A minibinder against an Aliarcobacter phosphoesterase

The surface that this binder covers on a phosphoesterase from Aliarcobacter is made of loops and strands, with a largely nonpolar patch beside a polar, charged rim. The 84-residue binder meets it with its first and third helices. All structures and binding outcomes described here are computed predictions, not measurements.

Target sequence: MKIAIVSDSHFKVDYLKEAIEFLKKENCEYLIHAGDICSKVGLDILKNSNLKYIAVFGNNDRDLFQFSQDYNIKKEPYYFKIEDKSFKLMHLPMHLTPDTDVIIFGHTHEFSCQYINKKLFLNPGEICAREKEFVECVKLEINANEYIITRFFRKIDEDNFMKEEIKYEQ

Starting binder: NEEEEAERQRRKFLRKVLRVILRRIRESSSDNVLFTREDIEEIREILRQYRRYLNKESLRWLRRILVFFFPGVLDDEGALDFDQ

The predicted pose of the binder on its target:
């Protein structure tokens, strides 16, 4: 299965839309947003993507609570399954216990990827390109024998995503 | 501005604490992952370095992490006690 993972898009809705369209071309079936969406336009982009999406509220999403019934956005931590894998999604890294197969968080605006005791800890970095001046997004591929994490990133003044691939054998 | 800089420094604080957590999870041979004394001293030093930027939310986050990974870190008043 192939999962699009993004976070911290803030008010860069054009970067968010670009990243999602790119990840759809990478054959992603699911979309996970780890919070700090900050606007209804950002929520609409998730909903209108035609991907099966899940999001959590970030610390800057207070104004979005009124829309919780209309979008698949939850309070952190949010536990769910995709196929045979369990996931925990949060924005603030307050629940980093290794109690699911995949642990996803945002907030720090820093991509990180660690595979420890068969648990995947993943931060997709930032869409908004505020801290690192890169638009960042992630494709997570889960196969029978491995996790494949592809970080896609581009500088704000460049058109094409570069990529960095990390593999872990289960 | 000063609030934007403080927010940037709080994110640096979080990243440093996260590195300690992930390292401890990596170095642990069991599912029962607990901070060592060395981990606690490292976190204490990180807290000293960033103290001027931290707010209630930063400290609440740190408290939750420490309570989970370092049982007994709270004193009888519910405050953090790194010397236990």
């Amino acid at each position: 299965m192939k999962i699009a993972i993004v976070s911290d898009s803030h008010f860069k809705v054009d970067y968010l839309k670009e990243a999602i369209e790119f990840l759809k071309k990478e054959n992603c079936e699911y979309l996970i947003h780890a919070g700090d969406i900050c606007s209804k336009v950002g929520l609409d982009i998730l909903k209108n993507s035609n991907l099966k999406y899940i999001a959590v509220f970030g610390n800057n999403d207070r104004d979005l609570f009124q829309f919780s019934q209309d979008y698949n956005i939850k309070k952190e931590p949010y536990y769910f399954k995709i196929e045979d894998k369990s996931f925990k999604l949060m924005h603030l890294p307050m629940h980093l216990t290794p109690d699911t197969d995949v642990i996803i968080f945002g907030h720090t605006h820093e991509f990180s990827c660690q595979y420890i005791n068969k648990k995947l800890f993943l931060n997709p970095g930032e869409i908004c390109a505020r801290e690192k001046e890169f638009v960042e997004c992630v494709k997570l591929e889960i196969n029978a024998n491995e996790y494949i994490i592809t970080r896609f990133f581009r500088k704000i003044d460049e058109d094409n995503f570069m990529k960095e691939e990390i593999k872990y054998e289960q | 501005n000063e609030e934007e800089e403080a927010e940037r420094q709080r994110r640096k604080f979080l990243r440093k604490v996260l590195r300690v957590i992930l390292r401890r999870i990596r170095e642990s041979s069991s599912d029962n992952v607990l901070f060592t004394r060395e981990d606690i001293e490292e976190i204490r030093e990180i807290l000293r370095q960033y103290r001027r930027y931290l707010n209630k939310e930063s400290l609440r986050w740190l408290r939750r992490i420490l309570v989970f990974f370092f049982p007994g870190v709270l004193d009888d008043e519910g405050a953090l006690d790194f010397d236990q």

At the outset, the binder's first helix lays Leu18, Ile21, Leu22 and Ile25 across the target's Pro93, Leu96, Ile116 and Phe121, while its Arg11 and Arg15 pair with target glutamates. The third helix gathers around target Met94. Each step mutates the current lead, the best design so far.

With Leu18→Gly, in the first helix, affinity for the target is predicted to decrease. The leucine rests on target Pro93 and Leu96, and without it the binder cannot be placed reliably. Glycine probably costs both nonpolar contact and helix stability.

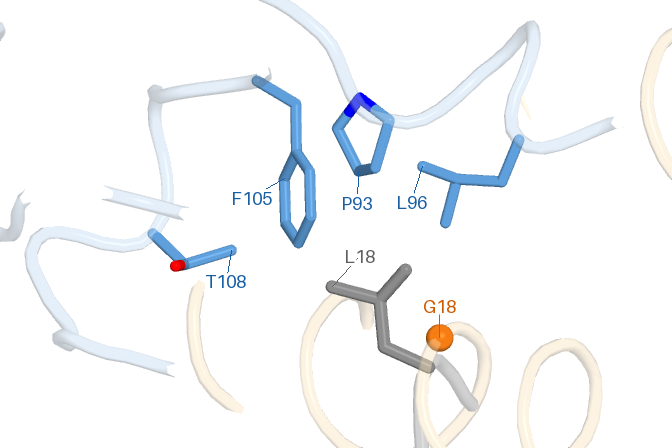
Leu18→Gly, with the old side chain in gray, the new residue in orange and target Pro93, Leu96, Phe105 and Thr108 in blue. The close-ups each come from a single predicted structure, whose polar contacts are dashed; the text counts only contacts that most of the models share.

Predicted binding strength for the Ile65→Met variant seems level with the current lead. Either side chain reaches from the third helix to target Met94, so one nonpolar contact apparently substitutes for another. Isoleucine stays.

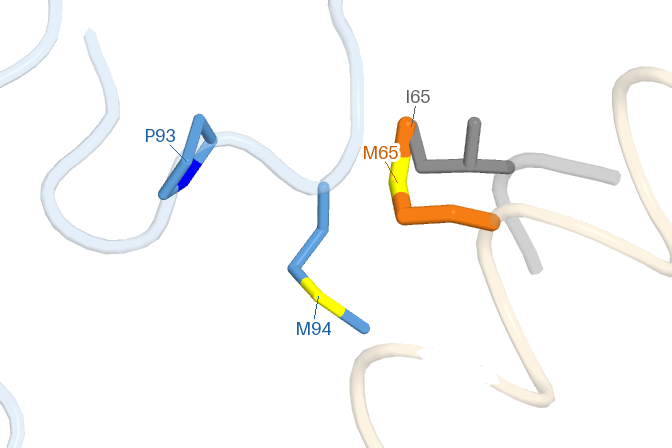
Ile65→Met beside target Pro93 and Met94.

With Phe68→Lys introduced in the third helix, computed affinity rises, and the variant becomes the current lead. Phenylalanine lies against target Thr97, whereas lysine only grazes Met94, His95 and Thr97. These contacts do not explain the gain, though a flexible, charged side chain may suit this spot better than a ring.

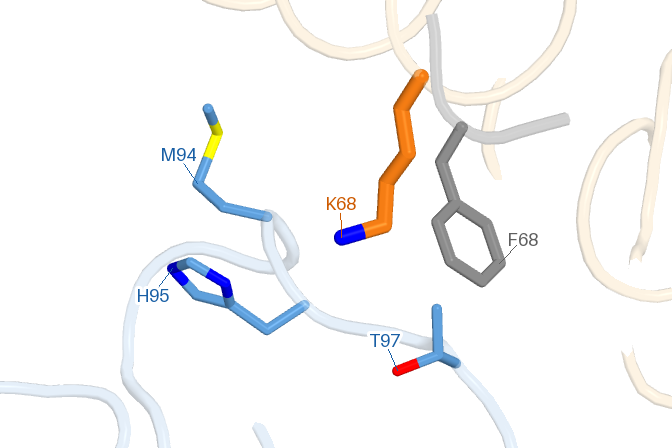
Phe68→Lys near target Met94, His95 and Thr97.

Per the model, combining Ser30→Gly, Asp31→Leu and Ile65→Val probably does not alter affinity. The two loop positions previously had no lasting contact; now Gly30 brushes target Pro98, and Leu31 sits against Pro98 and Asp99. Position 65 loses its light touch on target Pro93 and Met94. The set is not kept.

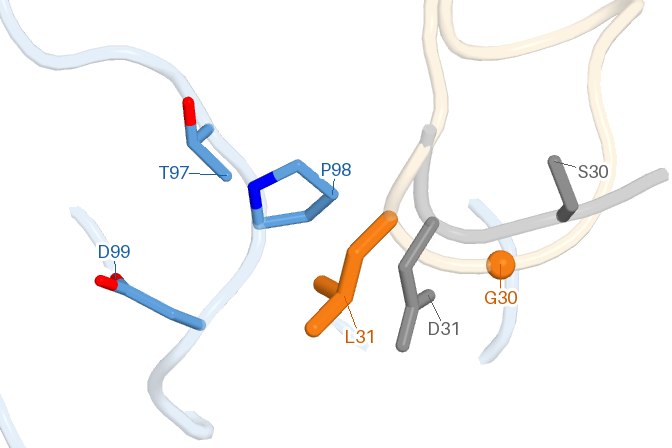
Asp31→Leu and Ser30→Gly with target Thr97, Pro98 and Asp99.

The next step models Asp31→Leu alone, and it appears to leave binding unaffected. The leucine and binder Ile25 both gain contact with target Pro98, but covering that proline seems to bring little by itself. Aspartate stays.

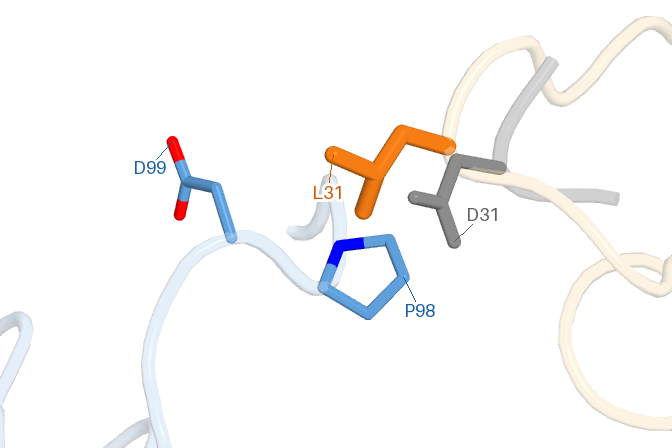
Asp31→Leu beside target Pro98 and Asp99.

In terms of predicted binding, Ser30→Gly alone is neither a gain nor a loss. Neither residue engages the target consistently from this loop, and the current lead stands.

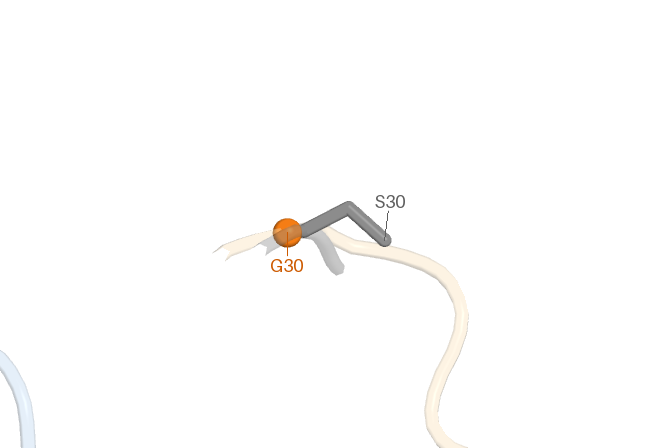
Ser30→Gly, with no target residue near enough to draw.

If Lys68→His is made, affinity is expected to decrease. Histidine settles against target Thr97, as phenylalanine did, in place of lysine's glancing contacts. Both rings fare worse than lysine, which suggests that flexibility or positive charge matters more here than close packing.

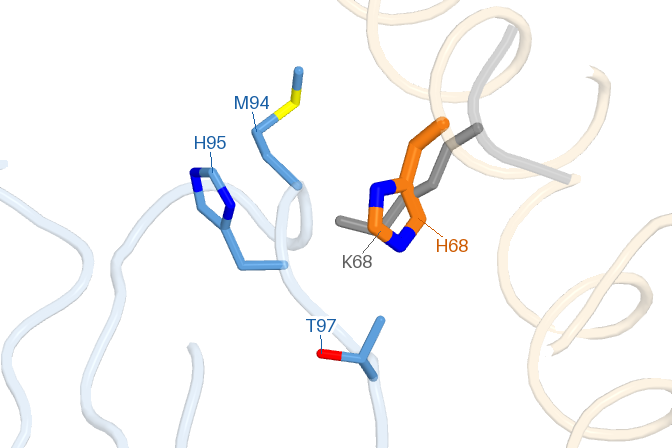
Lys68→His near target Met94, His95 and Thr97.

Modelled binding for the variant with Ile21→Gly, Arg64→Phe and Ile65→Phe seems weaker than for the current lead. Position 21 loses its hold on target Leu96. In the third helix, Phe64 keeps arginine's contact with target Met94, and Phe65 skims Pro93 and Leu96 instead of Pro93 and Met94. A glycine within the first helix is a plausible cause, but its effect is not isolated.

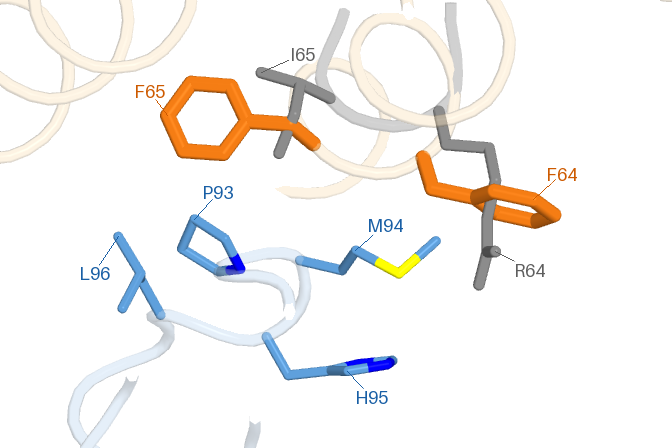
Arg64→Phe and Ile65→Phe with target Pro93, Met94, His95 and Leu96.

With Lys68→Arg introduced, predicted affinity holds steady. Arginine turns light contacts into hydrogen bonds with target His95 and the backbone of Met94, to no evident benefit. The long, positively charged side chain common to both residues may be what counts, and lysine stays.

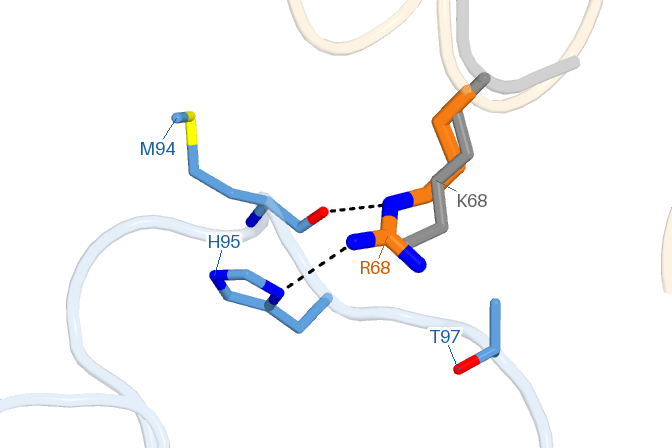
Lys68→Arg near target Met94, His95 and Thr97.

According to the model, the combination of Ile25→Val, Ile65→Val and Phe69→Tyr probably boosts affinity, and all three are carried forward. Val25 keeps target Phe121 and adds Pro98, while Val65 sits more firmly on Met94. In the third helix, Phe69 had no stable contact, but tyrosine hydrogen-bonds to the target backbone at Met94 and Leu96. Binder Leu18 also gains target Phe105, and binder Leu22 leaves Gln114. The new hydroxyl is an attractive explanation, since loops often leave backbone groups free to pair, but the credit belongs to the set.

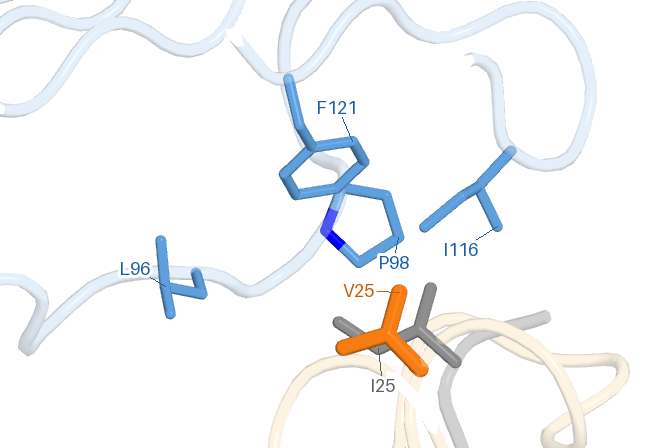
Ile25→Val among target Leu96, Pro98, Ile116 and Phe121.

Modelled together, Arg11→Val, Leu14→Ser and Arg64→Ile appear to impair binding severely. Position 11 keeps target Thr108 but loses His109 and the salt bridge to Glu131, although it also sheds a like-charge encounter with Arg130. Ser14, also in the first helix, replaces packing against target His107 with a hydrogen bond, and Ile64 still meets Met94. Elsewhere, binder Trp61 gains target Leu92, while binder Val25 loses Pro98 and Tyr69 loses its bond to Met94. The first-helix mutations are the likelier causes, though neither is tested alone.

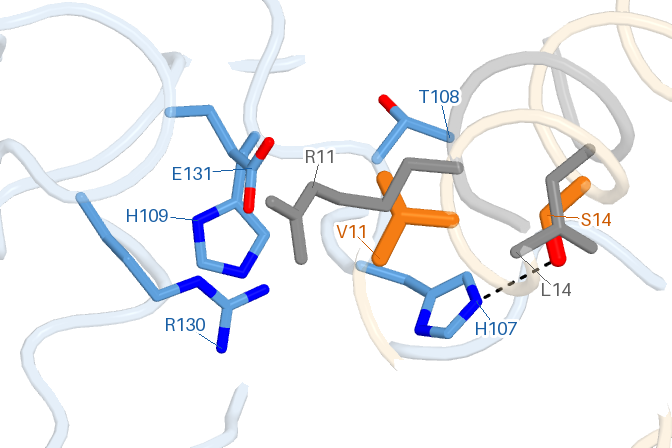
Arg11→Val and Leu14→Ser with target His107, Thr108, His109, Arg130 and Glu131.

In terms of computed binding, the set Arg19→Asn, Asp31→Thr and Trp61→Lys is a large setback. No dependable complex emerges, so only the old contacts offer clues. In the current lead, Arg19 of the first helix has no regular partner, Asp31 grazes target Thr97 and Pro98, and Trp61 of the third helix lies on Met94. Trading that broad ring for a charge may do the most harm.

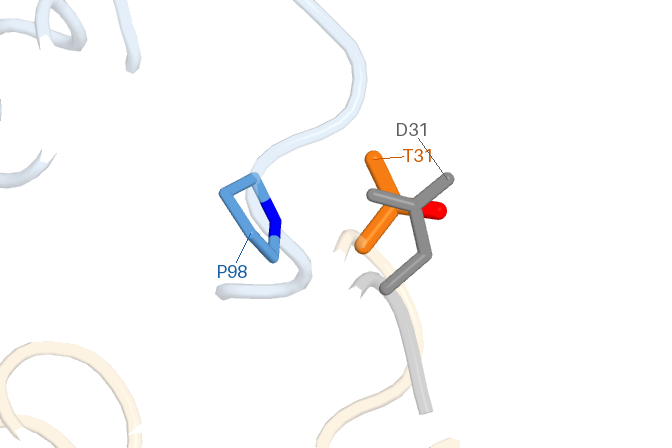
Asp31→Thr beside target Pro98.

In the event of Arg64→Gln, affinity is expected to stay put. Glutamine leans on target Met94 as arginine does, which implies that the charge is dispensable here. The current lead is unchanged.

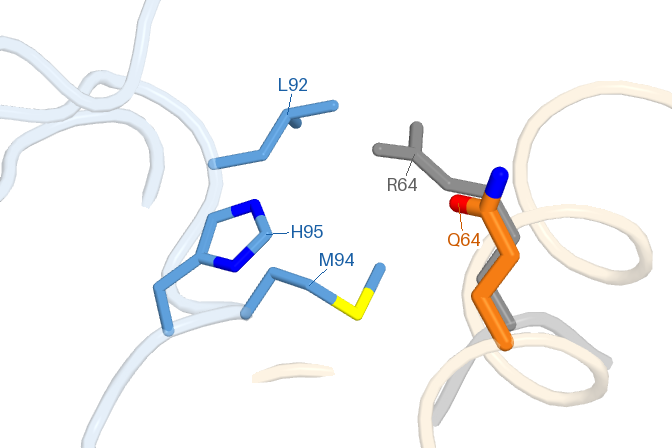
Arg64→Gln near target Leu92, Met94 and His95.

Predicted binding strength for the Leu14→Val variant is far higher than for the current lead, which it replaces. Valine retains target His107 and adds Pro93. In the binder's third helix, Glu57 now meets target Asn59, and Trp61 meets Leu92. A shorter side chain that remains nonpolar may let both helices seat more closely.

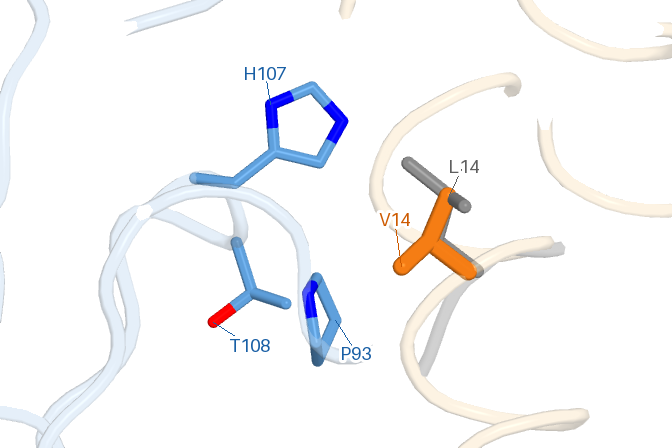
Leu14→Val with target Pro93, His107 and Thr108.

With Arg26→Leu introduced in the first helix, modelled affinity falls. Leucine preserves the packing against target Ile116 but cannot make arginine's hydrogen bond to Gln114, so the polar tip probably matters.

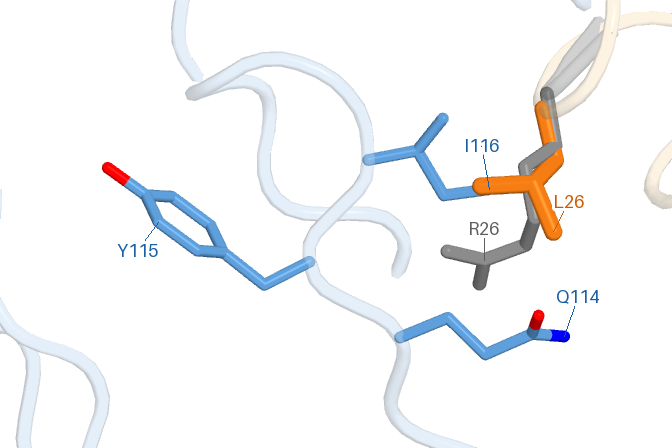
Arg26→Leu beside target Gln114, Tyr115 and Ile116.

Per the model, making Arg15→Met, Ile21→Gln and Asp31→Gln together probably lowers affinity. Methionine still lies on target Thr108 and Glu110, but gives up salt bridges to Glu110 and Glu131 and a hydrogen bond to the Thr108 backbone. Gln21 keeps target Leu96 and bonds to the Pro93 backbone; Gln31 keeps Pro98, bonds to its backbone and adds Asp99. Binder Arg8 picks up target Glu131 and binder Leu22 reaches Leu96, but Glu57 parts from target Asn59 and Tyr69 loses its bond to Met94. The gains apparently fail to offset the losses, among which those of Arg15 may weigh most.

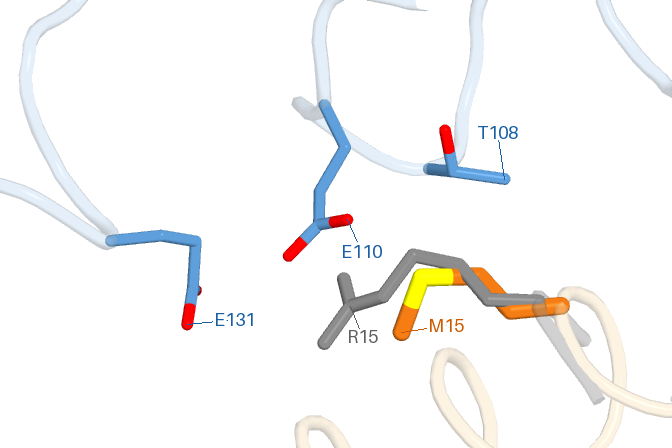
Arg15→Met with target Thr108, Glu110 and Glu131.

When Val67→Lys is modelled, it appears to leave binding unaffected. Neither residue at this third-helix position holds on to the target, and although binder Lys68 settles against target Met94, the mutation is not kept.

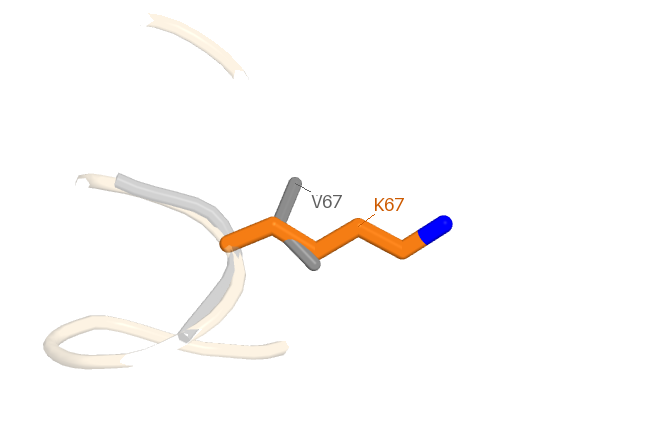
Val67→Lys, with no target residue close enough to show.

The best design overall is the one produced by the Leu14→Val step. It also carries Ile25→Val, Ile65→Val, Phe68→Lys and Phe69→Tyr, and is predicted to bind far better than the starting binder.

Final binder: NEEEEAERQRRKFVRKVLRVILRRVRESSSDNVLFTREDIEEIREILRQYRRYLNKESLRWLRRVLVKYFPGVLDDEGALDFDQ

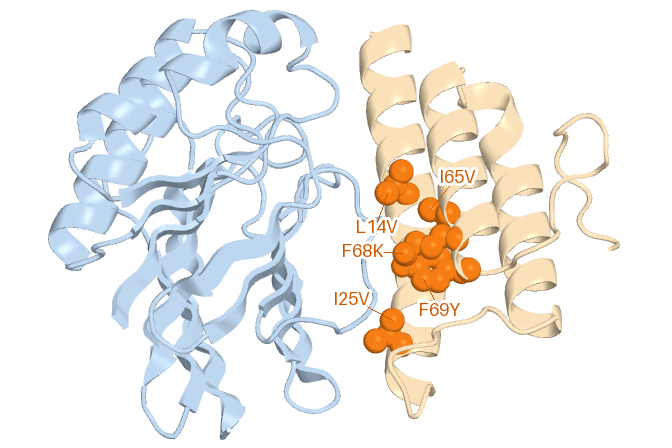
The final complex, with the target in pale blue, the binder in pale orange and the side chains that differ from the start as orange spheres.

The predictions favor a first helix with nonpolar side chains at 14, 18, 21, 22 and 25, covering the target's Pro93, Leu96, Phe105 and Phe121, with compact valine at 14 the clearest single gain. Arginines flank this stripe: those at 11 and 15 pair with target Glu131 and Glu110, and the one at 26 bonds to Gln114. On the third helix, the favored design has tryptophan at 61, valine at 65, a tyrosine at 69 that reaches the target backbone, and a long, positively charged residue at 68. Binder positions 30, 31, 64 and 67 tolerate the single mutations tried. The predictions argue against glycine at 18, phenylalanine or histidine at 68, and leucine at 26. Less certainly, because the evidence comes from combined mutations, they also discourage serine at 14 and giving up Arg11, Arg15, Ile21 or Trp61.